Scientist: The target is the competence protein ComGG from Bacillus subtilis, and the starting design is an antibody Fv.

Target: QYISRCMFEKETKELYIGENLLQNGVLLSIRHVLEERKGQEGTQQFLYGRVSYYIHDTSIKEQKEINLRVSTDSGTERTAQIVFDQKQKKLLRWTE

Starting design: VH: QVQLQESGPGLVKPSQTLSLTCSFSGFSLDDPALEVGWIRQPSGKGLEWLAYIDYKDKKYYNPSLKSRLTISKDTSKNQVSLKITSVTAADTAVYFCARSNNYRIDYWGQGTLVTVSS VL: DIQMTQSTSSLSASVGDRVTITCRASQRINNWLAWYQQKPGKAVKLLIYYASTLGSGVPSRFSGSGSGTDYTLTISSLQQEDFATYFCQQSATLPETFGQGTKLEIK

The two are predicted to dock like this:
């Protein structure tokens, strides 16, 4: 019983870590677009894992497609794609 | 100029340990975006990723071979090494050293053939 | 593990032809996909990464497209030096996995 509960709690913590990294990745990539930083990609190491992203132009000048990958130190990996409108400062789409 | 060069034994007998070394130049493994590792290609077959090592010495292994693989690095020499224990004929392949940069393999070595034969 | 499928293992074409090679992932990879060119006796070369971004020094006749699970490499006008084997690769999750390859041969 204790072993099963500990495994469930570890799994829940890992889900939180993965979600936190993904949210940080979205924020970092949006900042990159809004600050008009040079380059189309970024990588950031955090305490519990790594976030990477790529920014592509779309057919709509103000809208950027951003692809994200997160990796936790314990091995969970997730991807997401967002579309961000830099004029409206609005996240238009989020697909995982 | 980024370059990677593999060094290996050529011929290894079954059940022995296969040891490979990659010497690289033109960069240092000191960037969170970079990993160096190994990919192999058995004759007439597709490519199979084996392992990566990153700047923090974190090691990533293909789960299908994890119990037999050991990757390591020597940062002062710009070298990455791979060992594969208990080899069989199925381990006969060309072995490539590769650099991953933000999850794309932007530089490959020429590859070195390792044959496992009695 | 994510399986990468290149439905065509071998393709014959002539210089000047438009060539399309396809690659399908067993699950969504959100454009974490690269294309590589392999020739005997030469180092493997990165052609396309992030599904559509041209690698450094790669001729503009190469292009990549696709999304989700379906991806395409296109050579708009085939040159003599383009006869090679082409592999797709996903980097969305470990283990990174490759398609079986498509060998492009002279007709």
């Amino acid at each position: 019983q204790y072993i099963s509960r500990c495994m469930f709690e570890k799994e829940t913590k890992e889900l939180y870590i993965g979600e936190n990294l993904l949210q940080n990745g979205v924020l970092l990539s949006i900042r990159h677009v809004l600050e008009e930083r040079k380059g189309q990609e970024g990588t950031q190491q955090f305490l519990y894992g790594r976030v990477s992203y790529y920014i592509h132009d779309t057919s709509i000048k103000e809208q950027k497609e951003i692809n994200l990958r997160v990796s936790t130190d314990s091995g969970t990996e997730r991807t997401a794609q967002i579309v961000f409108d830099q004029k409206q400062k609005k996240l238009l789409r989020w697909t995982e | 100029q980024v370059q990677l060069q593999e060094s290996g034994p050529g011929l290894v007998k079954p059940s022995q340990t296969l040891s490979l070394t990659c010497s690289f130049s033109g960069f240092s493994l000191d960037d969170p975006a970079l990993e160096v590792g190994w990919i192999r290609q058995p004759s007439g077959k597709g490519l199979e990723w084996l392992a990566y090592i990153d700047y923090k010495d974190k090691k990533y292994y293909n789960p299908s071979l994890k119990s037999r693989l050991t990757i390591s690095k020597d940062t002062s020499k710009n070298q990455v090494s791979l060992k594969i224990t208990s080899v069989t004929a199925a381990d006969t392949a060309v072995y490539f050293c590769a650099r991953s940069n933000n999850y794309r393999i932007d530089y490959w070595g020429q590859g070195t053939l390792v044959t496992v034969s009695s | 593990d994510i399986q990468m499928t290149q439905s065509t293992s071998s393709l014959s074409a002539s210089v000047g032809d438009r060539v399309t090679i396809t690659c399908r992932a067993s699950q969504r990879i959100n454009n974490w996909l690269a294309w590589y060119q392999q020739k005997p006796g030469k180092a493997v070369k990165l052609l396309i990464y992030y599904a559509s971004t041209l690698g450094s020094g790669v001729p503009s006749r190469f292009s990549g497209s696709g999304s989700g699970t379906d991806y395409t490499l296109t050579i708009s006008s085939l040159q003599q030096e383009d006869f090679a084997t082409y592999f797709c690769q996903q980097s969305a999750t470990l283990p990174e996995t490759f398609g079986q390859g498509t060998k492009l041969e002279i007709k």

How does it sit?

Colleague: The structures and binding effects are all computed, not measured, and may be mistaken. Numbering runs sequentially along each chain, including the antibody's heavy (HC) and light (LC) chains.

The Fv lies mostly against the target's strands. HC Glu35 forms a salt bridge with target Arg50, and HC Arg104 with target Glu41. HC Tyr103 and LC Trp32 both rest against target Ser52 and Arg69.

Scientist: What does LC A92Q do?

Colleague: Predicted affinity falls sharply. The LC Ala92 backbone hydrogen-bonds to target Arg69, and with glutamine the antibody has no reliable placement. The longer side chain may not fit.

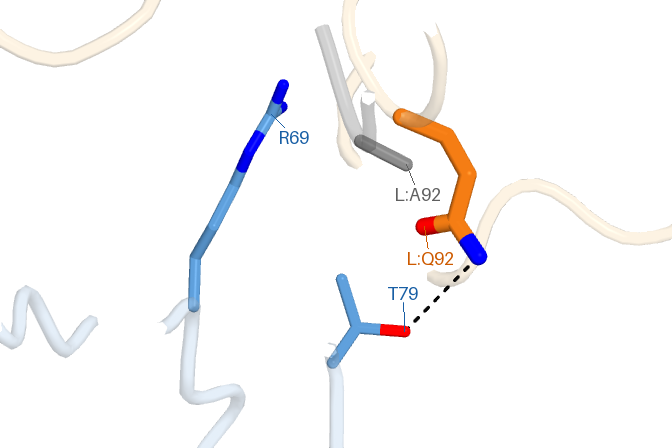
LC A92Q near target Arg69 and Thr79, with the old side chain gray, the new one orange and target residues blue. In every panel, a dashed line is a polar contact in that particular model; the text goes by what most predictions agree on, which may be fewer bonds.

Scientist: And HC N102S with LC Y50V?

Colleague: This design is predicted to bind more tightly and becomes the best design so far. Serine gives up the asparagine's hydrogen bonds to target Glu41, Thr43 and Ser52. Valine loses the tyrosine's contact with target Glu41, keeps Tyr54 and adds His56 and Asn67. HC Tyr103 shifts from target Arg50 to Glu41 and Tyr54, so the smaller residues may let it settle better, though neither edit can be credited alone.

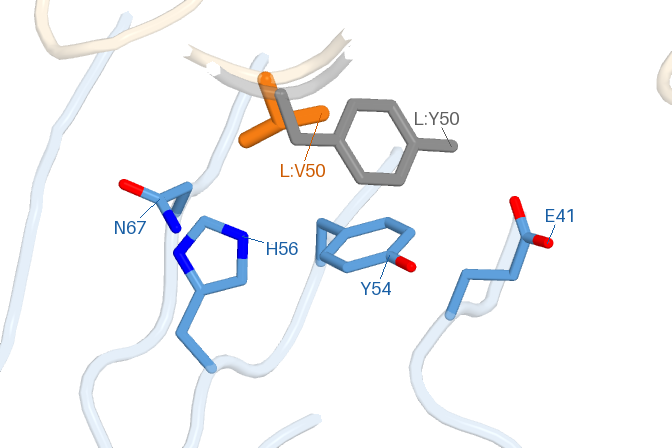
LC Y50V with target Glu41, Tyr54, His56 and Asn67.

Scientist: From there, HC S102E with LC T53Y?

Colleague: That is predicted to bind much more weakly. LC Thr53 touches target Tyr54 and hydrogen-bonds to His56, while HC Ser102 only grazes the surface. The new arrangement is uncertain, but both replacements are larger and could crowd the interface.

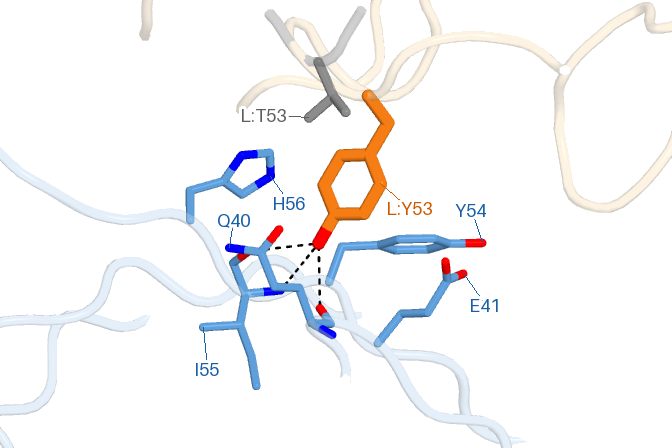
LC T53Y beside target Glu41, Tyr54 and His56.

Scientist: What about LC N30R with LC Y49F?

Colleague: Predicted affinity falls a long way. Arginine trades a hydrogen bond to target Thr79 for packing there and a bond to the Glu96 backbone. Phenylalanine keeps the framework's contact with target Tyr54. Nearby, LC Arg28 and Asn31 lose target Thr95 and Glu65 respectively, suggesting a disturbed loop.

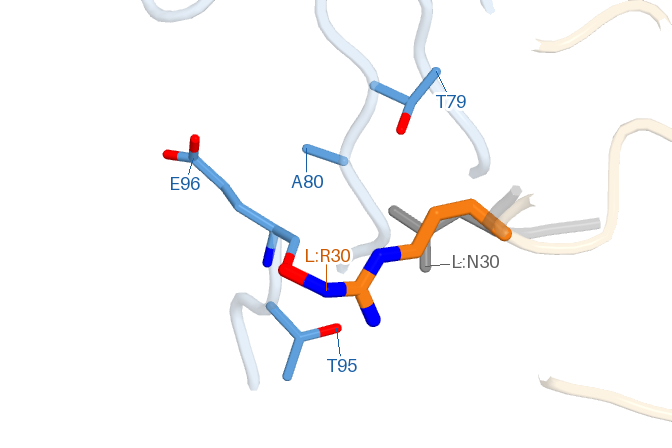
LC N30R with target Thr79, Ala80, Thr95 and Glu96.

Scientist: HC A33Q together with LC A92Q?

Colleague: The pair is predicted to bind far more weakly. HC Ala33 brushes target Thr43 and Arg50, and LC Ala92 brushes target Arg69, Glu77 and Thr79. The glutamines yield no dependable structure. LC A92Q was already costly alone, so HC A33Q cannot be judged.

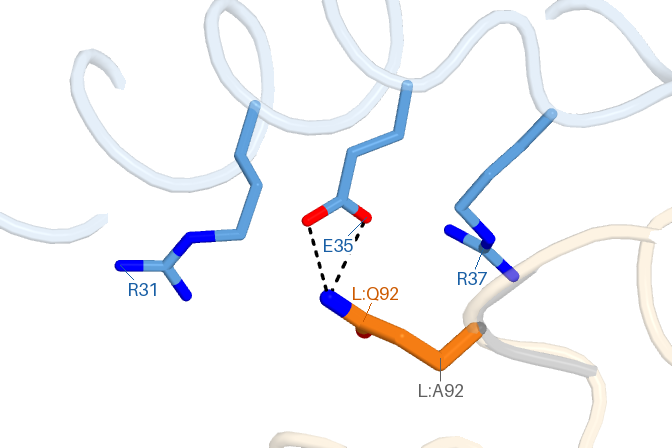
LC A92Q near target Arg31, Glu35 and Arg37, with the old binder laid onto the new pose.

Scientist: How do HC S102Q and LC V50Y fare?

Colleague: Predicted affinity falls steeply. They replace a lightly touching serine and a valine lying against target Tyr54, His56 and Asn67. Added bulk may be responsible, but the new contacts are too uncertain to read.

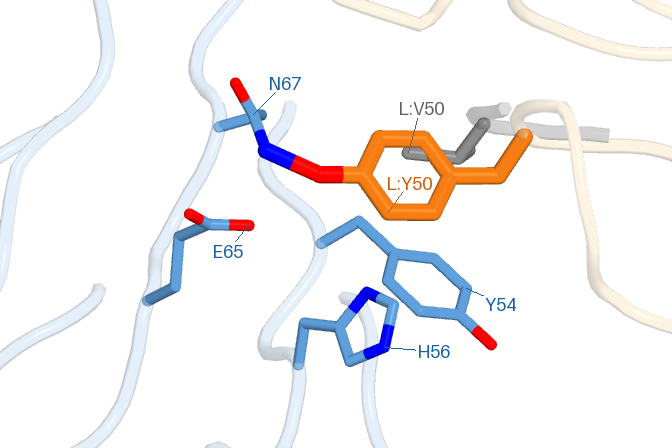
LC V50Y with target Tyr54, His56, Glu65 and Asn67.

Scientist: And LC W32Q?

Colleague: It is predicted to bind much more weakly. Tryptophan covers target Asn67, Leu68, Arg69 and Thr79 and hydrogen-bonds to the Leu68 backbone. Glutamine gives no settled placement, probably because a flexible polar chain cannot replace that broad ring.

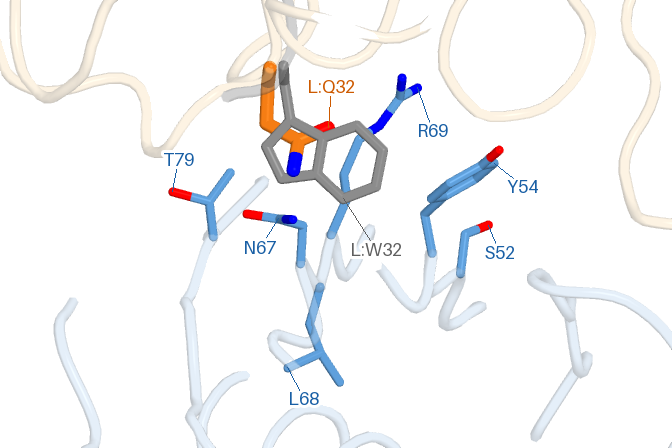
LC W32Q facing target Asn67, Leu68, Arg69 and Thr79.

Scientist: LC W32F with LC V50Y?

Colleague: Here too, predicted affinity falls heavily. The edits shrink one side chain and enlarge another, both of which touch target Asn67. Without a trustworthy structure, contacts cannot explain the loss.

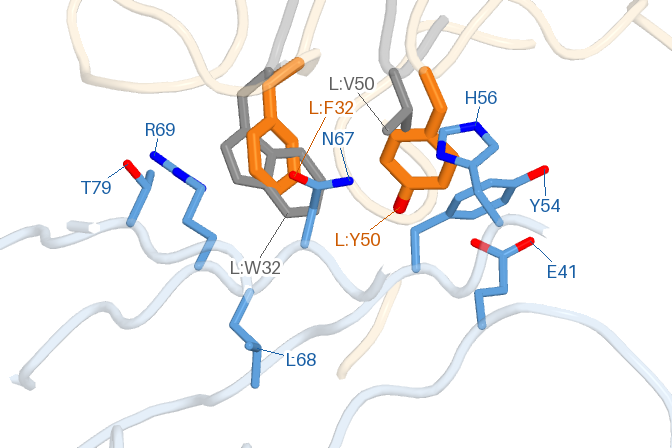
LC W32F and V50Y around target Tyr54, His56, Asn67 and Arg69.

Scientist: LC W32F with LC E96R?

Colleague: Predicted affinity rises, and both edits carry forward. Phenylalanine keeps the tryptophan's packing partners without its hydrogen bond. LC Glu96 had no stable contact, whereas arginine forms a salt bridge with target Glu77. That pairing plausibly outweighs its closeness to the positive target Arg69.

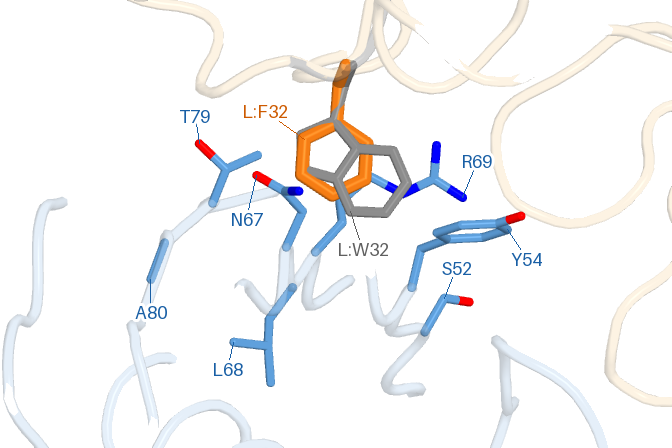
LC W32F against target Asn67, Leu68, Arg69 and Thr79.

Scientist: What happens with HC Y103K and LC S91Q?

Colleague: The design is predicted to bind far more weakly. Lysine turns the tyrosine's hydrogen bond to target Glu41 into a salt bridge but loses Ser52. Glutamine keeps the backbone bond to target Arg69. The missing ring or the larger glutamine could be the cost.

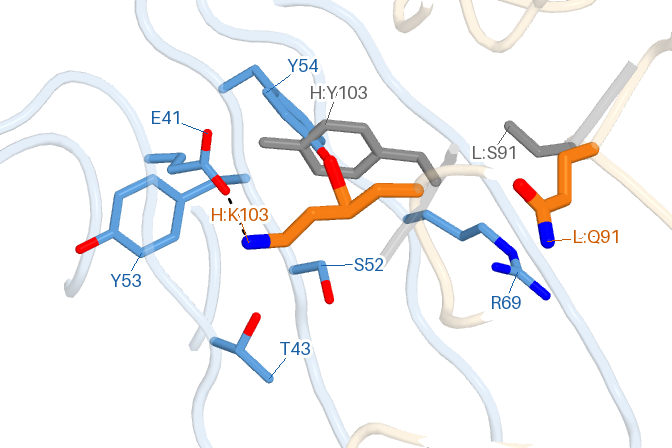
HC Y103K and LC S91Q with target Glu41, Ser52, Tyr54 and Arg69.

Scientist: And LC L94F?

Colleague: Predicted affinity falls. The backbone bond to target Glu77 survives, but leucine's packing against Gly75 and Glu77 disappears. A rigid ring seems to fit this spot less well, despite new polar contacts elsewhere.

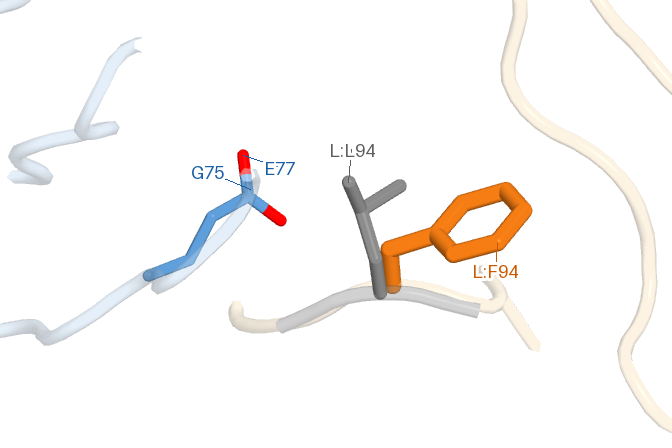
LC L94F beside target Gly75 and Glu77.

Scientist: What about HC K56L?

Colleague: It is predicted to bind more tightly, making it the best design so far. Lysine had no lasting contact by this stage, while leucine rests against target Gln45, presumably along its carbon stem. That appears to outweigh losses elsewhere, including HC Lys58's hydrogen bond to the target Asp73 backbone.

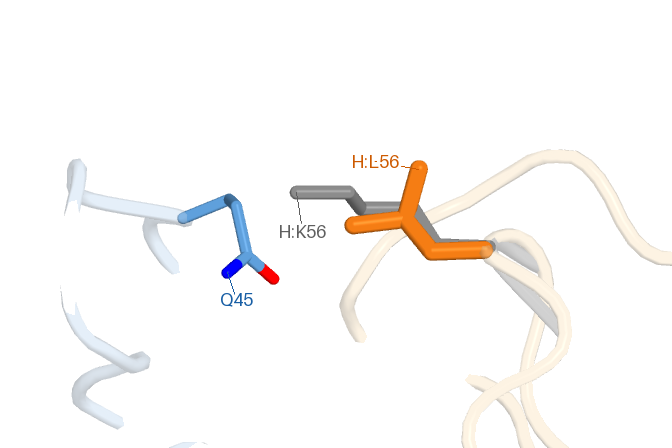
HC K56L beside target Gln45.

Scientist: On that background, LC F32W?

Colleague: Predicted affinity is about unchanged, so phenylalanine stays. Tryptophan covers the same residues and restores the bond to the target Leu68 backbone. This suggests that the ring matters more than the bond, and that LC E96R supplied the earlier gain.

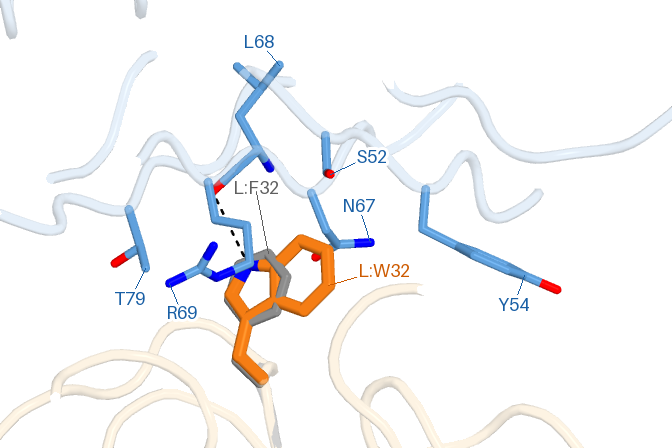
LC F32W with target Asn67, Leu68, Arg69 and Thr79.

Scientist: LC F32I with LC V50Y?

Colleague: That design is predicted to bind more weakly. Isoleucine only skims target Asn67 and Arg69, losing Leu68 and Thr79. Tyrosine keeps the valine's contacts and adds target Asn67, apparently without making up for that loss.

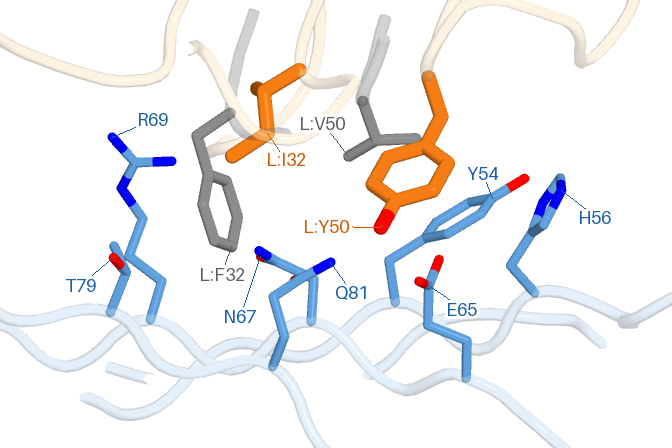
LC F32I and V50Y near target Tyr54, His56, Asn67 and Arg69.

Scientist: How about HC Y60W with HC Y103I?

Colleague: Predicted affinity falls sharply. Tryptophan loses HC Tyr60's contact with target Gly75. Isoleucine touches target Tyr54 and Arg69 but lacks the hydroxyl for hydrogen bonding, and the bonds to Glu41 and the Tyr53 backbone go. Either edit could be responsible.

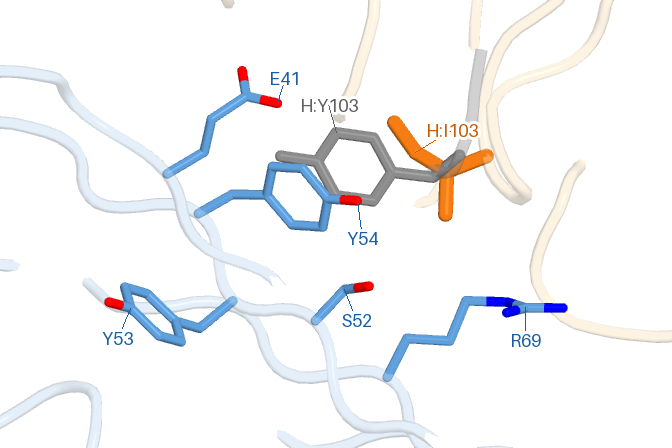
HC Y103I with target Glu41, Ser52, Tyr53, Tyr54 and Arg69.

Scientist: And HC Y60L with HC S102Y?

Colleague: The pair is predicted to bind more weakly. Leucine hardly reaches target Gly75. Tyrosine swaps the serine's hydrogen bond to target Thr43 for one to Arg50 and lies against both. HC Pro32 and Glu35 lose their bonds to that arginine, so the new ring may displace its existing partners.

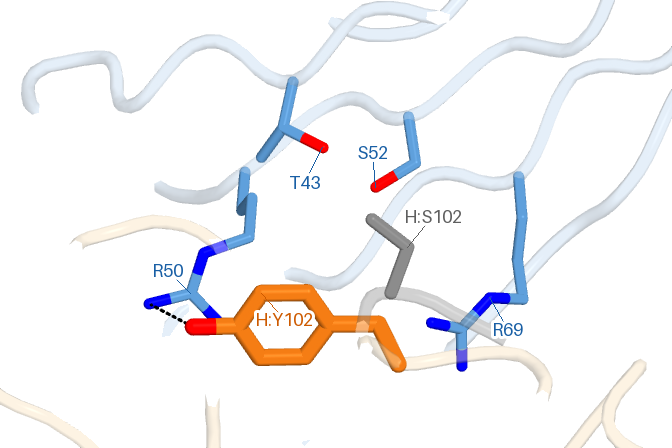
HC S102Y among target Thr43, Arg50, Ser52 and Arg69.

Scientist: Which design is best overall?

Colleague: The one carrying HC K56L and N102S with LC W32F, Y50V and E96R. It is predicted to bind much more tightly than the start, with a confidently modelled interface.

Final design: VH: QVQLQESGPGLVKPSQTLSLTCSFSGFSLDDPALEVGWIRQPSGKGLEWLAYIDYLDKKYYNPSLKSRLTISKDTSKNQVSLKITSVTAADTAVYFCARSNSYRIDYWGQGTLVTVSS VL: DIQMTQSTSSLSASVGDRVTITCRASQRINNFLAWYQQKPGKAVKLLIYVASTLGSGVPSRFSGSGSGTDYTLTISSLQQEDFATYFCQQSATLPRTFGQGTKLEIK

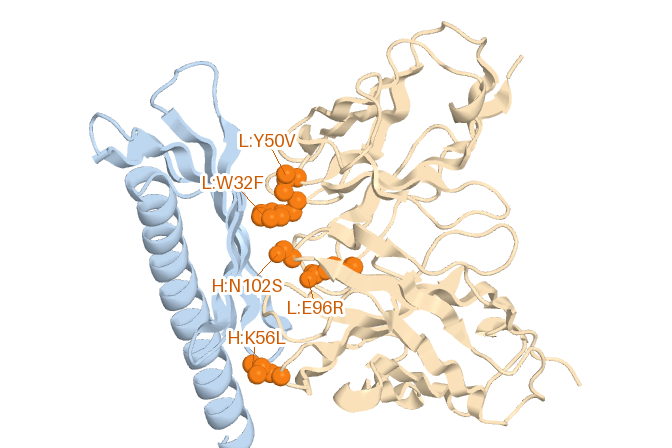
The whole final complex, with the target pale blue, the binder pale orange and side chains that differ from the start as orange spheres.

Scientist: So what does this target want from a binder?

Colleague: The predictions favor aromatic rings on its strands: phenylalanine or tryptophan at LC 32 over target Asn67, Leu68, Arg69 and Thr79, and HC Tyr103 against target Ser52 and Tyr54, bonding to Glu41. Around these they favor matched charges: HC Glu35 and Asp54 for target Arg50, HC Arg104 for target Glu41, HC Lys58 for target Asp73, and LC Arg96 for target Glu77.

Modest aliphatic side chains suit HC 56 against target Gln45, LC 94 against target Gly75 and Glu77, and probably LC 50 against target Tyr54 and His56. Small residues are favored at LC 92 and HC 102, though the evidence for HC 102, like that for LC 50, comes only from paired edits. The predictions argue against adding bulk at those small positions, putting phenylalanine at LC 94, or removing either central ring.